The target is a MoaF-like domain-containing protein from Bacteroidota.

Target sequence: MMKIGVLCAMLPMAMFSCSQKQDSTTGAVSKEVKAPTDSVSEIIGKKGILTYPDFTAYMTYESENRLHWKTVTKEGKVAEGEETVSYKRINDHIFFLSWIESDGFTVSQVIDVLNGKVEAFLSFEDPQQANGKRNFVATAATFKFEE

Starting binder sequence: SLSLAERMIIEIYKEAFKIFDRFGSSQLRLIYRFLKRVKRIIEAKAAASSDEDGSPSLEAAYEKAIKGLKAMAGSPEIPDDEELEELLEAVAAQ

Structure prediction before any mutation:
Amino acid sequence: MMKIGVLCAMLPMAMFSCSQKQDSTTGAVSKEVKAPTDSVSEIIGKKGILTYPDFTAYMTYESENRLHWKTVTKEGKVAEGEETVSYKRINDHIFFLSWIESDGFTVSQVIDVLNGKVEAFLSFEDPQQANGKRNFVATAATFKFEE
Amino acid sequence: SLSLAERMIIEIYKEAFKIFDRFGSSQLRLIYRFLKRVKRIIEAKAAASSDEDGSPSLEAAYEKAIKGLKAMAGSPEIPDDEELEELLEAVAAQ
Repeated sequence: MMKIGVLCAMLPMAMFSCSQKQDSTTGAVSKEVKAPTDSVSEIIGKKGILTYPDFTAYMTYESENRLHWKTVTKEGKVAEGEETVSYKRINDHIFFLSWIESDGFTVSQVIDVLNGKVEAFLSFEDPQQANGKRNFVATAATFKFEE
Repeated sequence: SLSLAERMIIEIYKEAFKIFDRFGSSQLRLIYRFLKRVKRIIEAKAAASSDEDGSPSLEAAYEKAIKGLKAMAGSPEIPDDEELEELLEAVAAQ
């Protein structure tokens, strides 16, 4: 027996692929495959906390074309704004957002909600740059949803 | 070649970005907004004296901006909105 089976002892190895138990034919599984629908992320209608090295941004993703941002520095200084945003879903967990603020300050962000990471590109006019080129800062943050 | 006002604006940007370099990217929007407003002031004063190499008002505004920015960059404390607004008003009043 009994113990063998310990079915439990045998589980580890098998089970992982045991899926293969499955039925090859399950072409059926064509859908299940790799995009587990139950793990698709969504940010619209939600709030995010983006922790940058020297400030925190509180984002409200109001719709596919509007957001509110609020930044708080370590010293407690606050700034905020409301923006028209370009939203694009890259995959189940990654989003690309871009917006241009009324003074020309421009932000692009790639947000990976699964791994809790943001890469941000901040662009601005800088007369020091030759030929009217803009300057930029690239920085990164951690991401988590705010409740 | 760059005009006097353009050279002044570049020097003002250089000094202001020392604040950003010292205190981090949290200051970038605040400094950028200040710089856009100072640039407009410098351009307006330069236009008012368009026939010469500058005017006392333009030069005084430039020196006020540079002196204020150097003081902020050397300060132990991060500048806030009120300090930048006070400097902006002082620059405009020249």

All structures and outcomes here are computed predictions, and none has been tested by experiment.

## Round 1: L28->M

L28, in the binder's second helix, rests against the target's F105, L122, F124 and V137. The thing to know about L28->M is that it is predicted to weaken the interaction. Methionine loses touch with L122, and the binder's S25 and S26 each give up a hydrogen bond to the target's D54. Branched leucine probably fits this hydrophobic patch better than a flexible, unbranched chain.

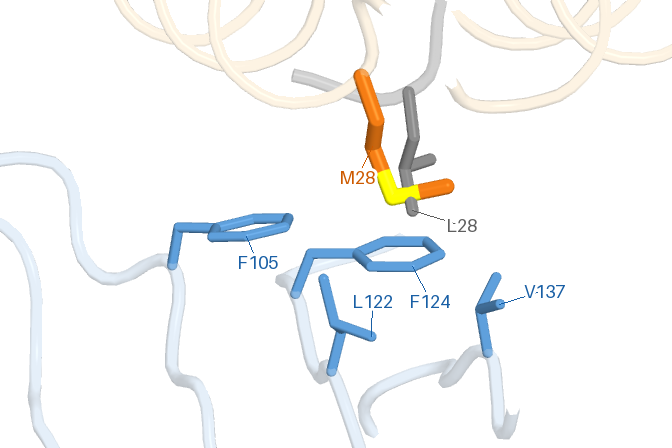
L28->M with target residues F105, L122, F124 and V137; the old side chain is gray, the new one orange and the target's residues blue. Dashes in these pictures mark polar contacts in a single prediction; the text counts only contacts that most of the models share.

## Round 2: I10->H

I10, in the binder's first helix, lies against P127 in a target loop. Against the best design so far, still the starting sequence, I10->H likely loses on binding. Histidine meets the target's Q128 instead of P127. The proline ring offers a nonpolar surface, which an aliphatic side chain may cover better than a polar imidazole.

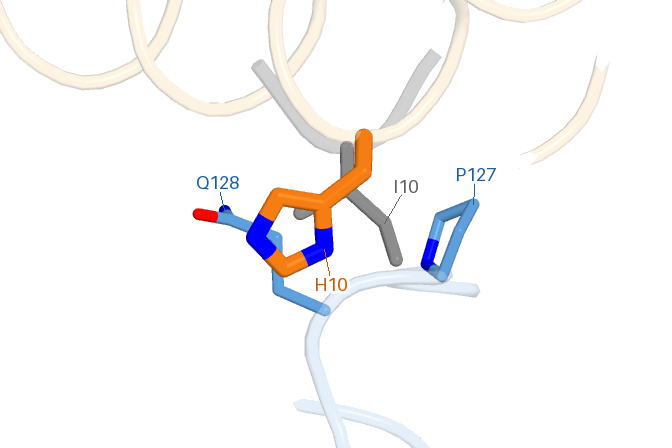
I10->H with the target's P127 and Q128.

## Round 3: S25->L

S25, in the binder's second helix, hydrogen-bonds to the target's D54 through both backbone and side chain. S25->L is expected to make the binder stickier toward the target, and it is carried forward.

Leucine keeps the backbone bond and reaches the target's Y52, F55 and T139, while the binder's neighboring S26 gains a hydrogen bond to D54. Burying nonpolar surface against aromatic rings probably more than repays the loss of the serine hydroxyl.

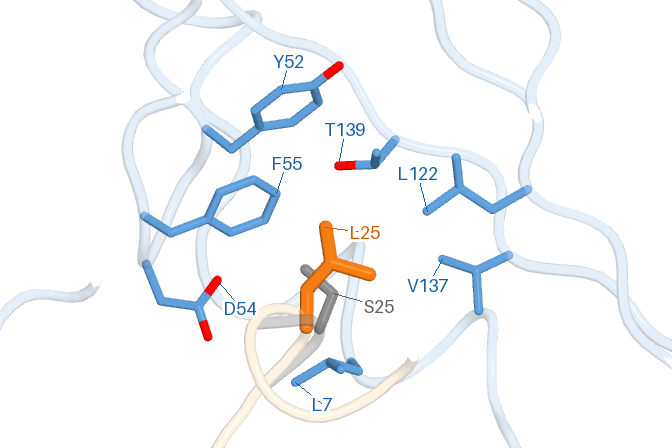
S25->L with the target's Y52, D54, F55 and T139 among the surrounding residues.

## Round 4: F17->Y

F17, in the binder's first helix, touches the target's F124 and D126. In the F17->Y variant, the modelled interaction is weaker. Tyrosine stays against F124 but loses D126. Its hydroxyl may be awkward to accommodate here, shifting the ring.

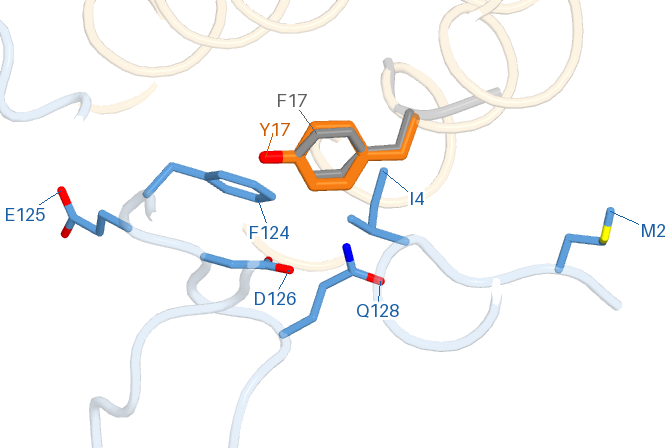
F17->Y with the target's F124, D126 and nearby residues.

## Round 5: F17->Y and D81->E

The same change to F17, beside the target's F124 and D126, is paired with one at D81, a fourth-helix binder residue with no lasting target contact. The model says the pair weakens the interface. Y17 again keeps only F124, and E81 finds no steady partner. Since tyrosine alone is also unfavorable, it is the likelier cause.

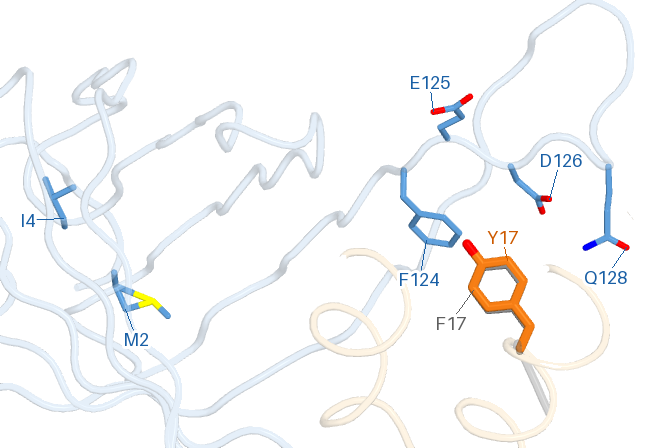
F17->Y with target residues including F124, E125 and D126.

## Round 6: R29->Q

R29, in the binder's second helix, forms a salt bridge with the target's E101 and lies against W69 and F105. R29->Q is predicted to weaken the interaction. Glutamine retains F105 and hydrogen-bonds to E101, but the salt bridge and the W69 contact disappear. A shorter, neutral side chain seems a poor substitute where an acid sits among aromatic rings.

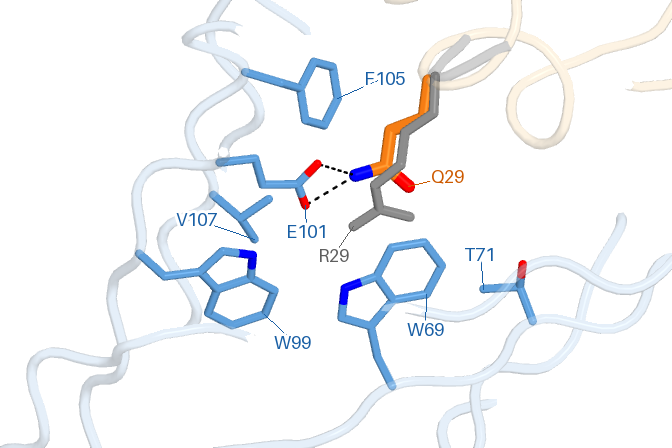
R29->Q with the target's W69, E101, F105 and their neighbors.

## Round 7: L25->E

The binder's L25 sits against the target's Y52, F55 and T139, with its backbone bonded to D54. Compared with the best design so far, L25->E likely loses on binding. Glutamate keeps the backbone bond, touches V137 and hydrogen-bonds to T139, but leaves both aromatic rings and brings a negative charge close to D54. The binder's S26 also loses a bond to D54. Repulsion and lost hydrophobic contact probably outweigh the gains.

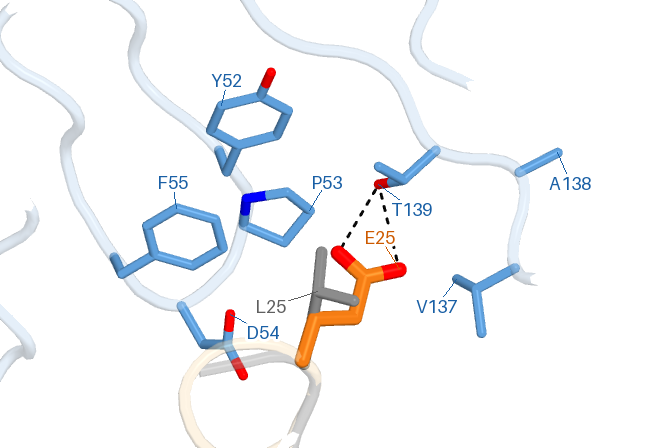
L25->E with target residues including Y52, D54, F55, V137 and T139.

## Round 8: R29->K

The binder's R29 pairs with the target's E101 while touching W69 and F105. R29->K is expected to leave the binder less sticky. Lysine preserves the salt bridge and the F105 contact but loses W69. Charge alone therefore appears insufficient, and arginine's broad, flat guanidinium group may be what allows it to engage the tryptophan too.

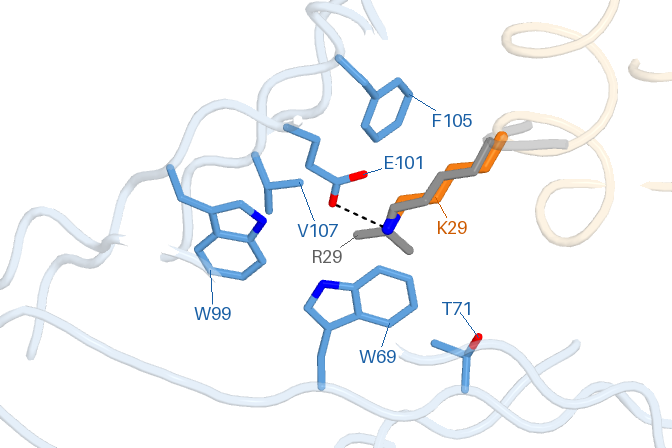
R29->K with the target's W69, E101, F105 and nearby residues.

## Round 9: Q27->D

Q27, in the binder's second helix, has no persistent contact with the target. In the Q27->D variant, the modelled interaction is much weaker. Aspartate only grazes the target's T73 and K77. Elsewhere, the binder's R33 gains the target's W69, but Y13 loses Q128, F20 loses V137 and S26 loses its backbone bond to D54.

The local contacts do not explain so large a drop. Aspartate is a poor helix former, and it may unsettle the way this helix sits.

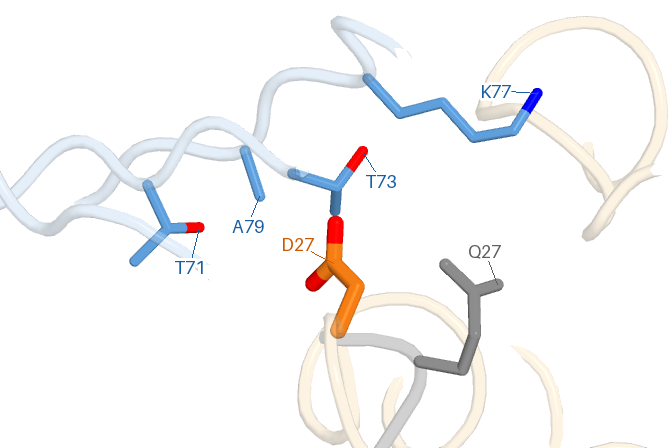
Q27->D with the target's T71, T73, K77 and A79.

## Round 10: Q27->N and Y32->F

The binder's Q27 has no steady partner, whereas Y32, further along the helix, touches the target's D103, F105, F124 and E125 and hydrogen-bonds to the D103 backbone. The model says Q27->N with Y32->F weakens the interface.

N27 also lacks a partner, and F32 loses the hydrogen bond and F105. The binder's S26 lets go of its bonds to the target's D54, and F20 parts from V137. The missing hydroxyl is a plausible cause, but so is a helix disturbed by asparagine, and this round cannot separate them.

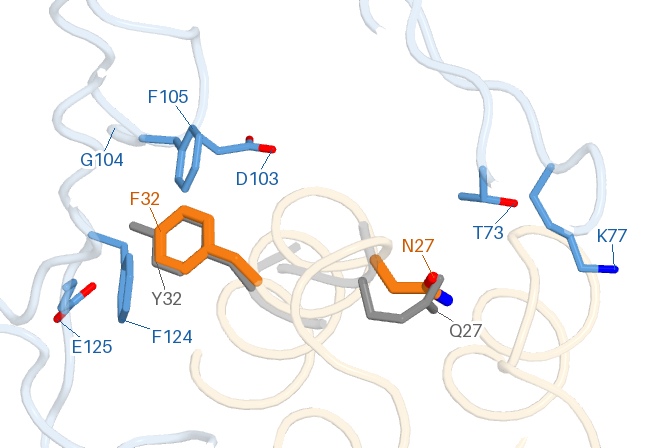
Y32->F and Q27->N with target residues including T73, D103, F105, F124 and E125.

## Round 11: R29->H

This change replaces the binder arginine that spans the target's W69, E101 and F105. R29->H is predicted to weaken the interaction. Histidine touches both aromatic residues but, being mostly neutral, offers E101 a hydrogen bond in place of the salt bridge. Taken with glutamine and lysine, this suggests that the site needs the charge and the W69 contact together.

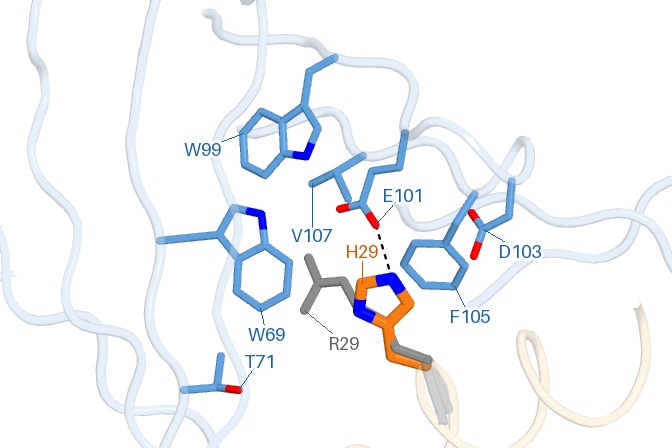
R29->H with the target's W69, E101, F105 and surrounding residues.

## Round 12: Y13->F and D81->E

Y13, in the binder's first helix, lies along the target's D126, P127 and Q128, while D81 has no stable contact. Against the best design so far, Y13->F with D81->E likely ties on binding, and the pair is not kept. F13 touches the same loop residues and E81 remains unengaged, so the tyrosine hydroxyl appears dispensable.

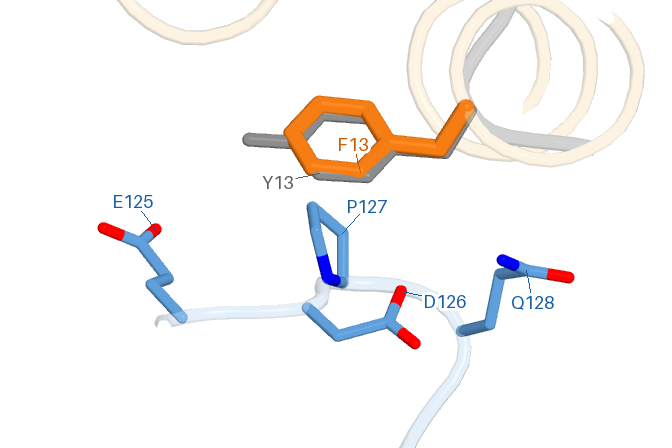
Y13->F with the target's E125, D126, P127 and Q128.

## Round 13: Y13->F and F20->V

Y13 rests on the target's D126, P127 and Q128, and F20, further along the same binder helix, touches I4 and V137. Together, Y13->F and F20->V are expected to make the binder stickier, and both join S25->L in the best design so far.

F13 keeps D126 and P127, V20 keeps only I4, and the binder's Y32 gains a hydrogen bond to the target's E125 backbone. A smaller residue at position 20 may let the helices settle more closely. Neither change is tested alone, however, so the credit belongs to the pair.

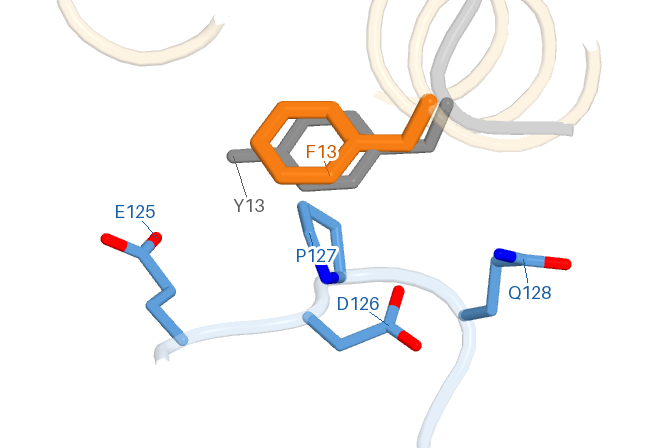
Y13->F with the target loop from E125 to Q128.

## Round 14: F17->Y and S26->A

The binder's F17 now touches the target's I4, F124 and D126. S26 meets D54, F55 and T73, bonding to D54 through both backbone and side chain. With F17->Y and S26->A, the modelled interaction is weaker.

Y17 keeps its neighbors and adds a hydrogen bond to the target's E125 backbone, but the binder's F13 loses D126. A26 holds D54 by the backbone alone. Either change could be responsible, and the new tyrosine bond is apparently not enough to compensate.

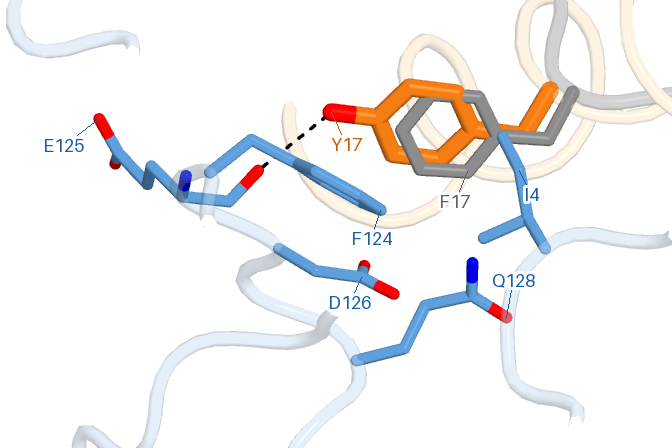
F17->Y with the target's I4, F124, E125, D126 and Q128.

## Round 15: S50->G and D81->E

S50 lies in a binder loop with no steady target contact, and D81 only brushes the target's K77. The model says S50->G with D81->E leaves the interface about as strong, and neither is kept. Neither new residue holds on to the target. The binder's D80 gains a salt bridge to K77 while F17 loses D126, and these shifts may roughly cancel.

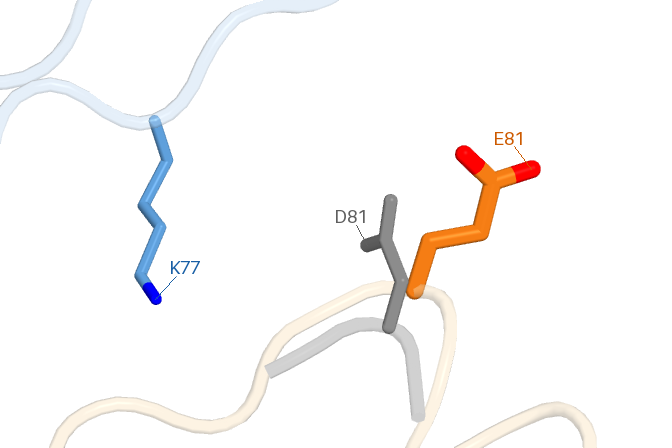
D81->E with the target's K77.

## Round 16: F13->I

The binder's F13 lies against the target's D126 and P127. F13->I is predicted to weaken the interaction greatly. Isoleucine keeps P127 and trades D126 for Q128. The binder's I9 and I10 both lose P127, and F17 loses D126, although K39 gains P127 and I78 and D80 gain K77. The flat ring of either tyrosine or phenylalanine probably seats the loop against the first helix in a way that branched isoleucine cannot.

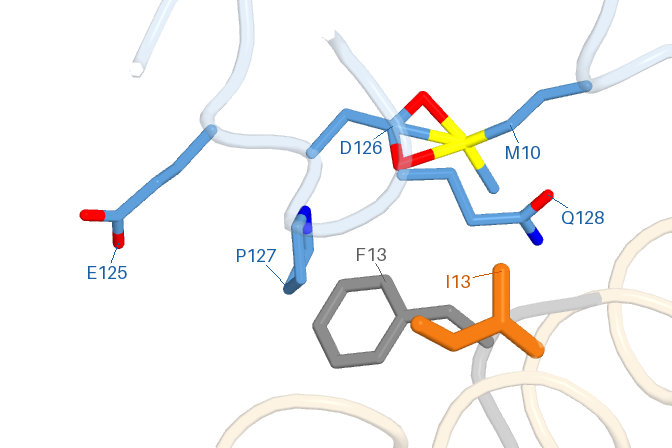
F13->I with target residues including D126, P127 and Q128.

## What the predictions favor

The best design overall comes from round 13 and carries Y13->F, F20->V and S25->L. It is predicted to bind far better than the start, with a confidently modelled interface.

Final binder sequence: SLSLAERMIIEIFKEAFKIVDRFGLSQLRLIYRFLKRVKRIIEAKAAASSDEDGSPSLEAAYEKAIKGLKAMAGSPEIPDDEELEELLEAVAAQ

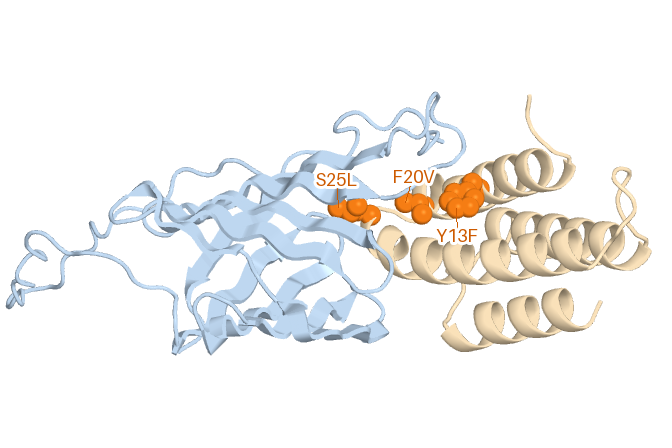
The final complex, with the target pale blue, the binder pale orange and the side chains that differ from the start as orange spheres.

On the binder's second helix, the predictions favor leucine at 25, which in the final model meets the target's F55, L122, V137 and T139, and leucine at 28, against F105, F124 and V137. Position 29 prefers arginine, which combines a salt bridge to E101 with contact to W69 and F105. S26 and Y32 supply hydrogen bonds, although neither is changed in isolation. The binder's R33, K36 and K39, all untested, complement the target's acidic E101, D103 and E125.

On the first helix, the predictions favor isoleucine at 10 and an aromatic ring at 13 against the target's P127, with phenylalanine at 17 beside F124. Valine at 20, next to the target's I4, does well in combination with F13.

The changes most clearly disfavored are isoleucine at 13 and aspartate at 27, the latter despite having little direct contact. The predictions also argue against an acid at 25 near the target's D54, histidine at 10, tyrosine at 17, methionine at 28, and replacements at 29 that reproduce only part of arginine's chemistry.